A site made of exposed strands and loops poses a mixed chemical problem: its backbone groups and charges give up water only at a cost, while its nonpolar side chains favor burial. The target here, a DUF7352 domain-containing protein from Desulfogranum, presented all three to an 82-residue minibinder.

Target sequence: MKTIRKYHLQPNKHQTIKLPTGSRILGVDAKGEDTPVLWALVDPEKDTELKSLALYATGTELPDDPGHYLGSFQLFDGTLEFHAFEEQTLSTQE

Starting binder, the first lead: GEEEAEIEIEYDEETETYIITISGPKDEEELRRAGRAAAEELKRRLKKGGKYKKKVKIIVPAEDFDPGMYISAAKEFLRELA

Predicted structure:
């Protein structure tokens, strides 16, 4: 049985989170003034695996292949804006 | 250097937002100083008859700071602006 869960993200450009195997990341958002979050469709009975994520501020330079786009979110009522990507771990680990 | 970060403030009529562009900060300390300077300048413009809501967006082009550094600078900017 699948459900939607919220995951708090760190204020780090690159990070990993643990999600149940087979989870689908639905998007990113902000809670409060400065807390980025991620929504995922998960099966809580599955074992977890690591997902690599990247957060980039609007206007910054991105790598040529930043990964799969997850969406954008704003902090402080729009003062800061970030874009989130799921990094492709297979391409980075060869 | 005292001339590292350049600050530009523009008002975008379509979004009714002040766009603050900070160019060239070398580290978090310069970014925070630029944020405070931008807040001081925006306050001066608002006191001179700026009647729009204080919707603000900060952009730091080409720099790749960790989000925590942007957050720290934004907090200082907003505190100074208040």
């Amino acid at each position: 049985m699948k459900t939607i869960r919220k995951y708090h993200l760190q204020p780090n450009k690159h990070q990993t989170i643990k999600l149940p195997t087979g989870s689908r990341i639905l998007g990113v958002d902000a809670k409060g003034e400065d807390t980025p979050v991620l929504w995922a469709l998960v099966d809580p009975e599955k074992d977890t695996e690591l997902k690599s994520l990247a957060l980039y501020a609007t206007g910054t330079e991105l790598p040529d292949d930043p990964g799969h786009y997850l969406g954008s979110f704003q902090l402080f009522d729009g003062t800061l804006e970030f874009h989130a990507f799921e990094e492709q771990t297979l391409s980075t680990q060869e | 250097g005292e001339e590292e970060a350049e600050i530009e403030i523009e008002y975008d009529e379509e979004t009714e937002t002040y766009i603050i562009t900070i160019s060239g900060p070398k580290d978090e300390e310069e970014l925070r100083r630029a944020g405070r300077a931008a807040a001081e300048e925006l306050k001066r413009r608002l006191k001179k008859g700026g009647k729009y809501k204080k919707k603000v967006k900060i952009i730091v082009p080409a720099e790749d700071f960790d989000p925590g550094m942007y957050i720290s600078a934004a907090k200082e900017f907003l505190r100074e602006l208040a």

All structures were predicted, and every binding outcome was computed from them rather than measured.

## Trial 1: Positions 58 and 74

The binder bearing Ile58→Gln and Ala74→Phe was predicted to fall far short of the current lead. In the binder's third strand, Ile58 had rested against target Thr79; in its second helix, Ala74 had met target Phe76 and Leu80. No reliable pose emerged, so lost nonpolar contact and crowding were only possible explanations.

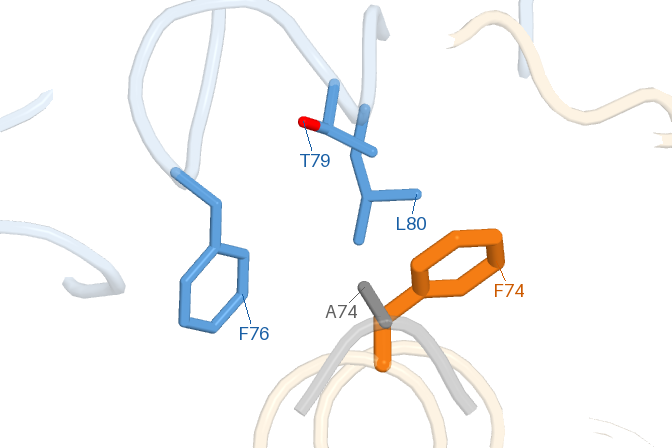
Ala74→Phe near target Phe76, Thr79 and Leu80, with the old side chain gray, the new orange and target residues blue. These views use one predicted model apiece and draw its polar contacts as dashes; some don't hold up in repeat predictions, and the text doesn't count them.

## Trial 2: Positions 66 and 71

When Asp66→Gln and Ile71→Leu were introduced, the modelled complex was much weaker. Loop residue 66 kept its hydrogen bond to the backbone of target Lys13, and helical Leu71 added target Leu80 and Phe82 to its neighbors. These contacts did not explain the decline.

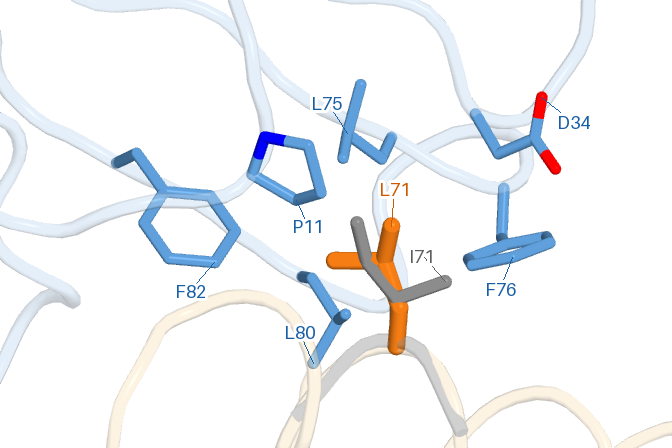
Ile71→Leu among target Leu75, Phe76, Leu80 and Phe82.

## Trial 3: Positions 60 and 67

Judged against the current lead, the variant with Val60→Leu and Pro67→Ala had a far looser predicted hold. Strand residue 60 still only grazed the target. In the helix, alanine gained a backbone hydrogen bond to target Pro11 but lost proline's contacts with target Asn12, Lys13 and Leu55, suggesting that the ring filled useful space.

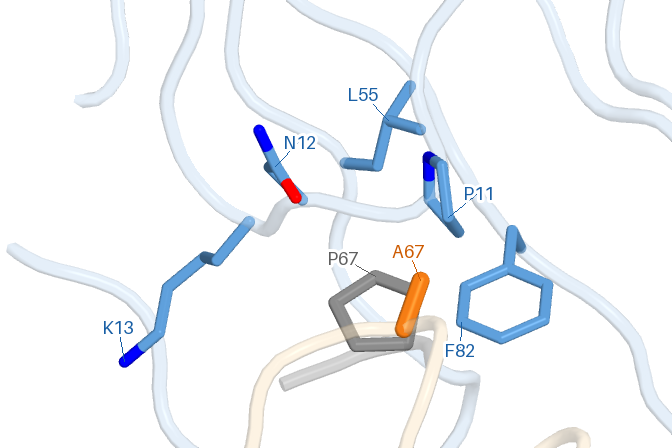
Pro67→Ala beside target Pro11, Asn12, Lys13, Leu55 and Phe82.

## Trial 4: Positions 70 and 74

With Tyr70→Lys and Ala74→Leu, the binder was predicted to bind much less tightly. Helical Tyr70 had covered target Ala57, Leu80 and Phe82, and the variant could not be placed with confidence. A charge on this nonpolar patch, or extra bulk at 74, may have been responsible.

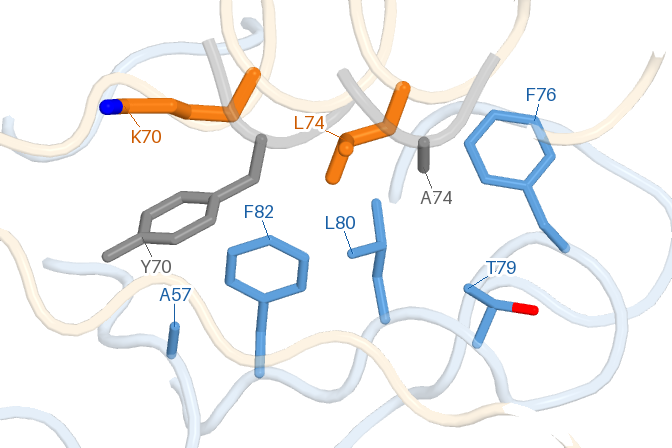
Tyr70→Lys and Ala74→Leu near target Ala57, Phe76, Leu80 and Phe82.

## Trial 5: Positions 61 and 70

The binder bearing Pro61→Glu and Tyr70→Ile outperformed the current lead in the prediction. Ile70 retained only target Leu80, and residue 61 still just brushed target Gly59. However, binder Val60 replaced Glu63 in hydrogen bonding to target Thr60, now backbone to backbone. Removing proline perhaps freed the strand to pair. Both mutations were carried forward.

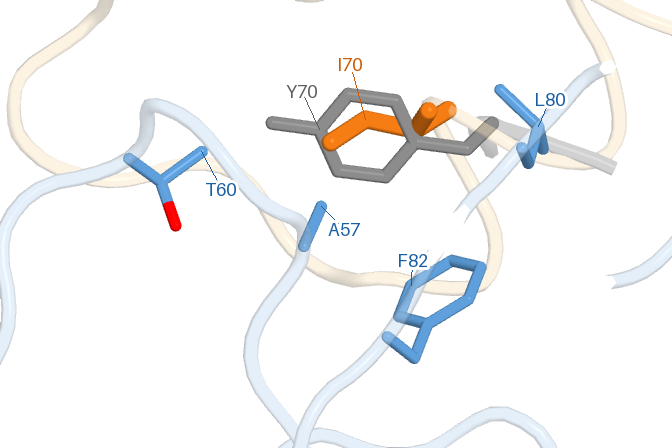
Tyr70→Ile beside target Ala57, Thr60, Leu80 and Phe82.

## Trial 6: Positions 65 and 70

When Phe65→Asn and Ile70→Ser were introduced, the computed complex was weaker. Loop residue 65 stayed peripheral and Ser70 still reached target Leu80, but the backbone bond to target Thr60 disappeared. Small, polar serine probably covered leucine less well.

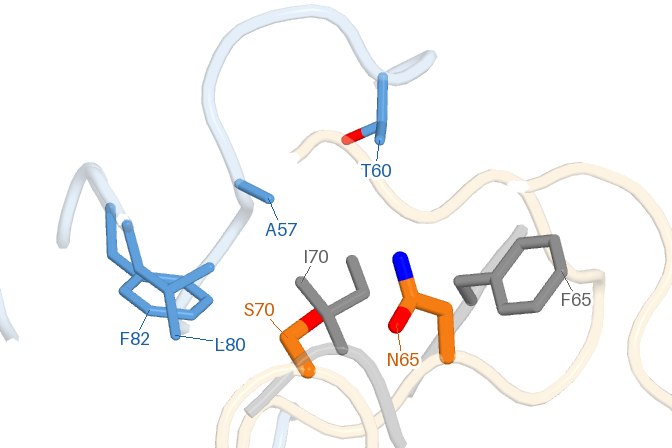
Ile70→Ser and Phe65→Asn with target Ala57, Thr60, Leu80 and Phe82.

## Trial 7: Positions 58 and 61

The predicted hold of the Ile58→Met, Glu61→Arg variant was about as firm as that of the current lead, which was kept. Met58 preserved the backbone bond to target Thr79 and leaned on target Leu80, while Arg61 settled against target Gly59. Another nonpolar side chain thus seemed acceptable at 58.

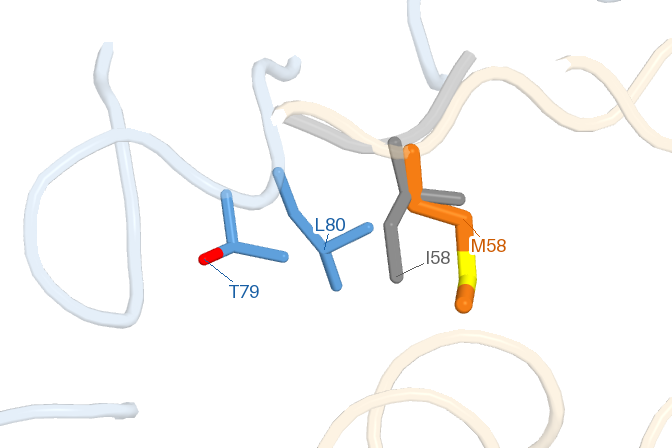
Ile58→Met beside target Thr79 and Leu80.

## Trial 8: Positions 74 and 75

With Ala74→Asp and Lys75→Asp, modelled binding was far weaker. Helical Lys75 had formed a salt bridge with target Asp34 and, like Ala74, touched target Phe76. No dependable pose resulted, but carboxylates here would plausibly repel that aspartate and resist burial.

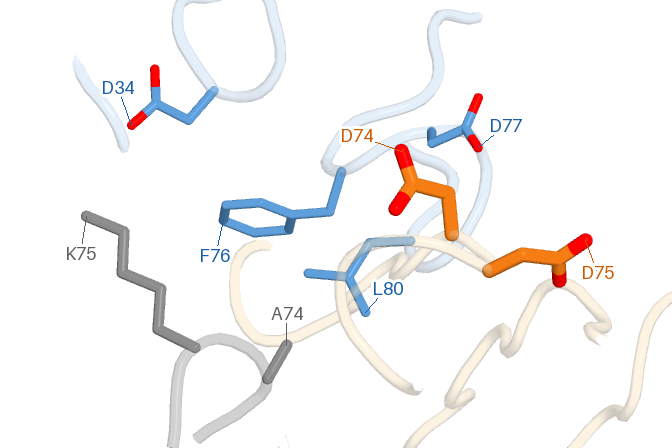
Ala74→Asp and Lys75→Asp laid onto the earlier design's pose, near target Asp34, Phe76, Asp77 and Leu80.

## Trial 9: Positions 66 and 74

The binder bearing Asp66→Glu and Ala74→Gly was predicted to outperform the current lead. Whereas Asp66 had only skimmed the target in that lead, the longer Glu66 lay against target Lys13 and hydrogen bonded to its backbone. Gly74 surrendered alanine's packing, but binder Ile70 gained target Phe82, perhaps because the helix could settle differently. Both mutations were carried forward, their contributions unresolved.

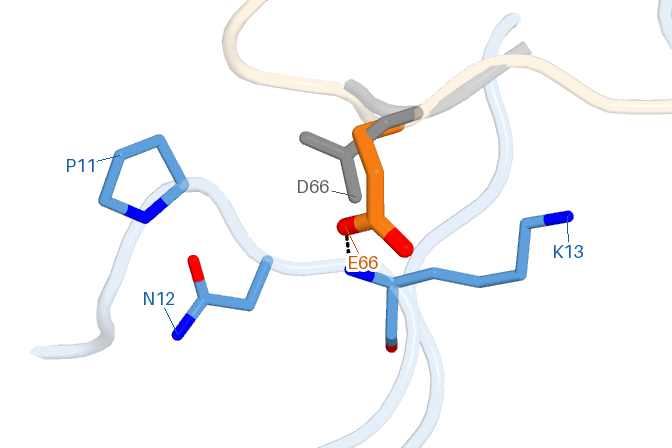
Asp66→Glu beside target Pro11, Asn12 and Lys13.

## Trial 10: Positions 26 and 68

When Lys26→Ser and Gly68→Ala were introduced, predicted binding was essentially unchanged, and the current lead stood. Loop residue 26 made no lasting target contact in either form. Helical Ala68 kept the backbone bond to target Pro11 and added packing there, possibly offsetting lost packing between binder Glu66 and target Lys13.

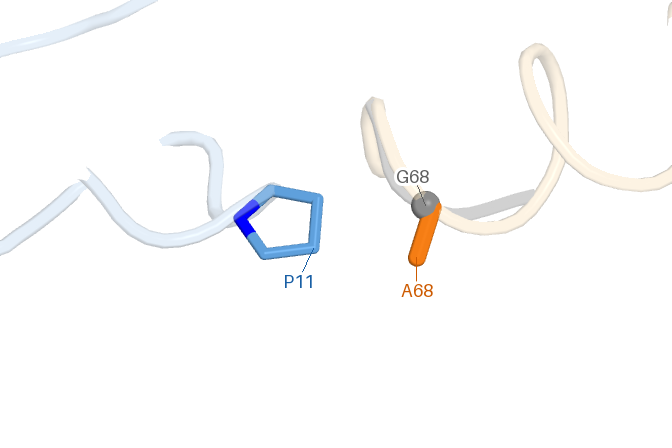
Gly68→Ala next to target Pro11.

## Trial 11: Positions 66 and 74

Against the current lead, the Glu66→His, Gly74→Lys variant had a much looser computed hold. It lacked a trustworthy pose. Histidine may have disrupted the contacts with target Lys13, or lysine may have been too long and charged to sit beside target Leu80.

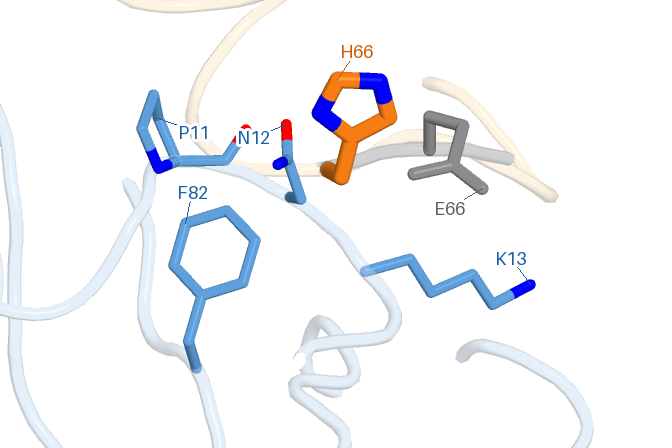
Glu66→His near target Pro11, Asn12, Lys13 and Phe82.

## Trial 12: Positions 68 and 78

With Gly68→Asn and Leu78→Glu, the binder was expected to bind less tightly. Asn68 kept the backbone bond to target Pro11. Helical Glu78 traded packing against target Thr79 for a hydrogen bond but remained against target Phe76, where shedding water from a charge may have cost more than that bond returned.

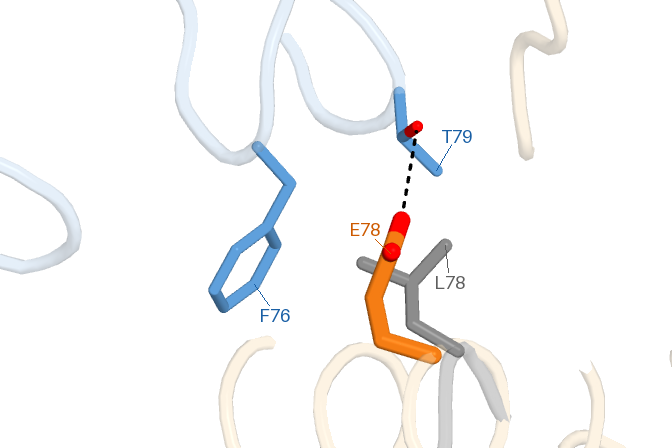
Leu78→Glu beside target Phe76 and Thr79.

## Trial 13: Positions 58 and 63

The binder bearing Ile58→Lys and Glu63→Trp greatly underperformed the current lead in the model. Lys58 lost the backbone bond to target Thr79 and met target Thr58 instead, while loop residue Trp63 scarcely reached the target. The salt bridge from binder Lys57 to target Glu81 also vanished, suggesting that the strand had shifted.

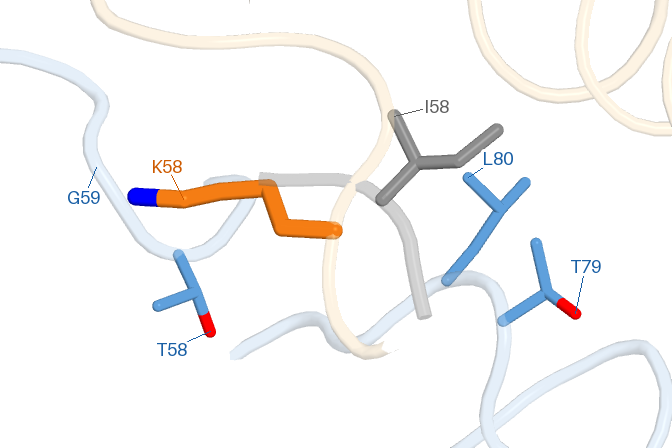
Ile58→Lys among target Thr58, Gly59, Thr79 and Leu80.

## Trial 14: Positions 74 and 78

When Gly74→Phe and Leu78→Met were introduced, the predicted complex was weaker. Phe74 reached target Phe76, Thr79 and Leu80, but residue 78 let go of the first two, and binder Ile70 lost target Phe82. The ring may have gained its contacts by propping the helix away.

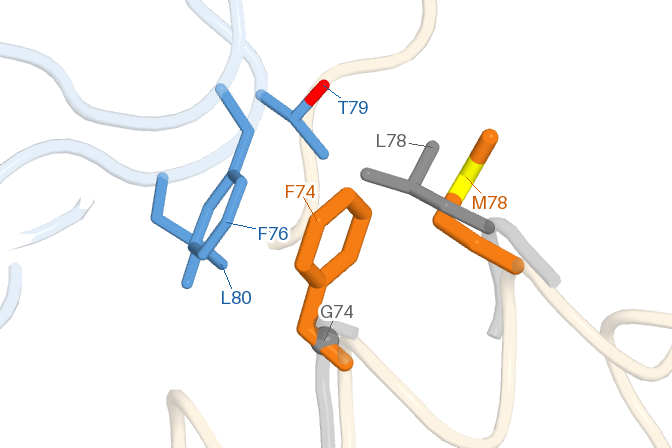
Gly74→Phe and Leu78→Met with target Phe76, Thr79 and Leu80.

## Trial 15: Positions 62 and 75

The modelled hold of the Ala62→Ser, Lys75→Tyr variant was looser than the current lead's. Loop residue 62 lost its backbone bond to target Glu61. Tyr75 still touched target Phe76 but, being neutral, could not keep the salt bridge to target Asp34. Either loss could have mattered.

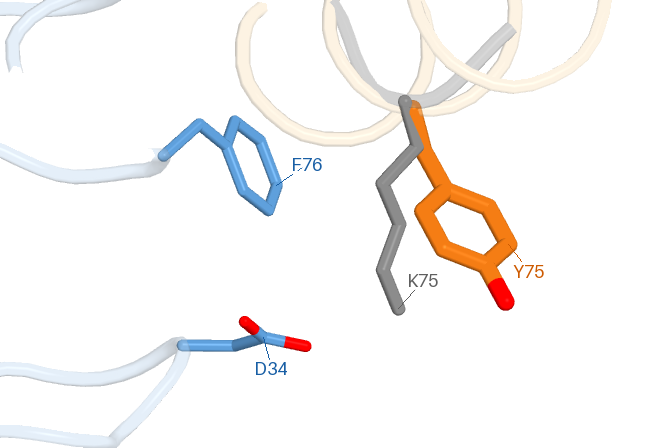
Lys75→Tyr beside target Asp34 and Phe76.

## Trial 16: Positions 58 and 60

With Ile58→Asn and Val60→Tyr, the binder appeared in the model to bind less tightly. Asn58 maintained the contacts with target Thr79, whereas residue 60 exchanged its backbone bond to target Thr60 for packing against target Leu80. The new packing apparently did not make up for poorer strand pairing.

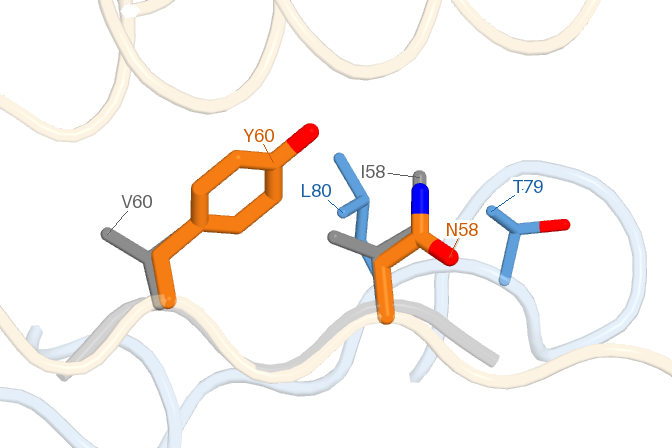
Val60→Tyr and Ile58→Asn near target Thr79 and Leu80.

## Trial 17: Positions 58 and 63

The binder bearing Ile58→Asp and Glu63→His fell far below the current lead in predicted binding. His63 gained a hydrogen bond to target Gly59, but Asp58 kept only its backbone bond to target Thr79, and the links to target Glu81 and Thr60 broke. A charge at 58 again seemed to unsettle the strand.

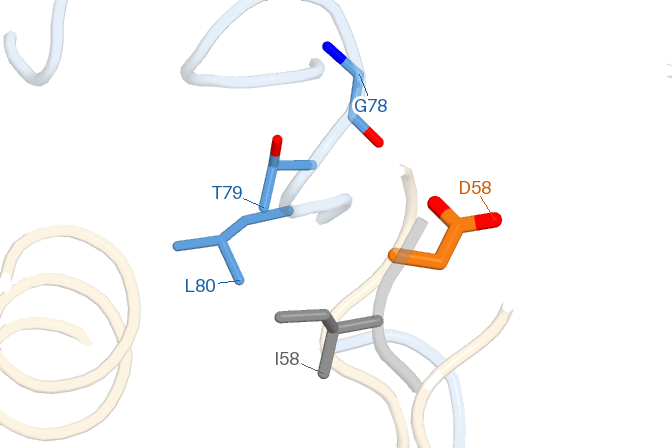
Ile58→Asp beside target Gly78, Thr79 and Leu80.

## Trial 18: Positions 63 and 65

When Glu63→Lys and Phe65→Leu were introduced, the computed complex was about as tight, and neither was kept. Lys63 removed a like-charge pairing with target Glu61, while residue 65 remained marginal. Lost salt bridges to target Lys13 and Asp34 may have cancelled any benefit.

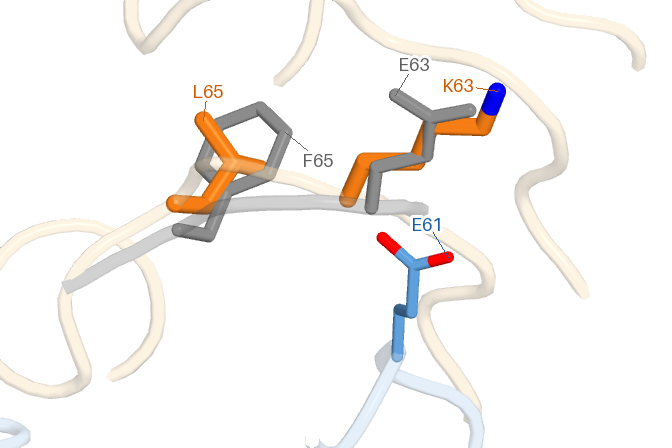
Glu63→Lys and Phe65→Leu with target Glu61.

## Trial 19: Positions 61 and 70

Judged against the current lead, the Glu61→Asp, Ile70→Met variant had a looser predicted hold. Binder residue 61 still only grazed target Gly59, while Met70 left target Leu80 and Phe82 for target Ala57. That shift, or the lost backbone bond to target Thr60, could explain the decline.

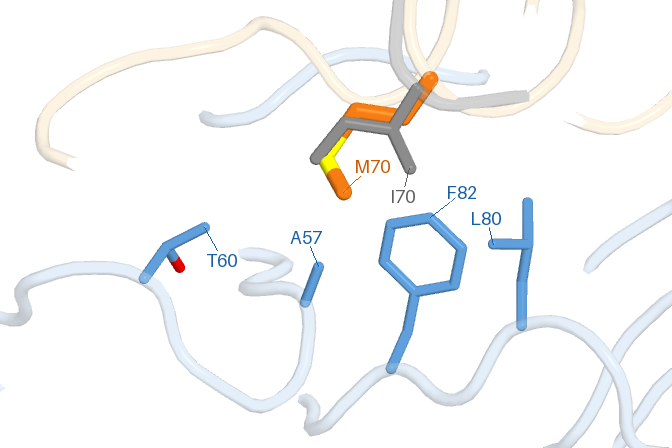
Ile70→Met among target Ala57, Thr60, Leu80 and Phe82.

## What the predictions favored

The best design came from trial 9 and carried Pro61→Glu, Asp66→Glu, Tyr70→Ile and Ala74→Gly. Its interface was confidently modelled, and it was predicted to bind better than the start.

Final sequence: GEEEAEIEIEYDEETETYIITISGPKDEEELRRAGRAAAEELKRRLKKGGKYKKKVKIIVEAEDFEPGMIISAGKEFLRELA

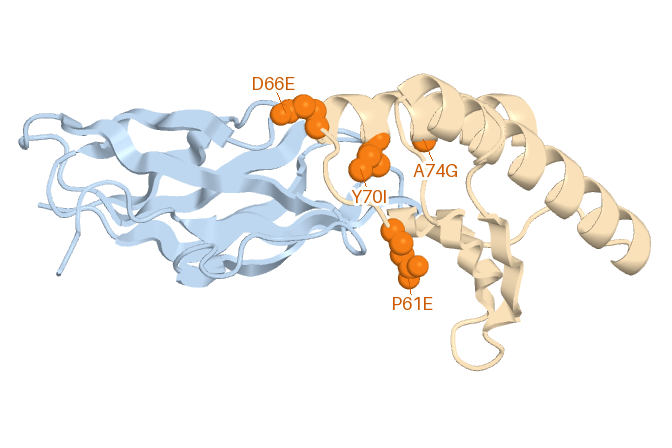
The final complex, with the target pale blue, the binder pale orange and side chains that differ from the start as orange spheres.

Because mutations came in pairs, preferences at single positions remained inferences. Along the binder's strand and adjoining loop, the predictions favored backbone bonds from 58, 60 and 62 to target Thr79, Thr60 and Glu61, with nonpolar isoleucine or methionine at 58. They also favored complementary charges: binder Lys57 and Lys75 opposite target Glu81 and Asp34, and binder Asp64 and Glu66 beside target Lys13.

On the helix, they favored Pro67 and a small residue at 68 against target Pro11, followed by nonpolar Ile70, Ile71 and Leu78 over target Leu75, Phe76, Leu80 and Phe82, with glycine or alanine at 74. The changes to avoid, on these predictions, were bulk or charge at binder position 74, polar or charged side chains at 58, 70 and 78, and replacement of Pro67 or Lys75.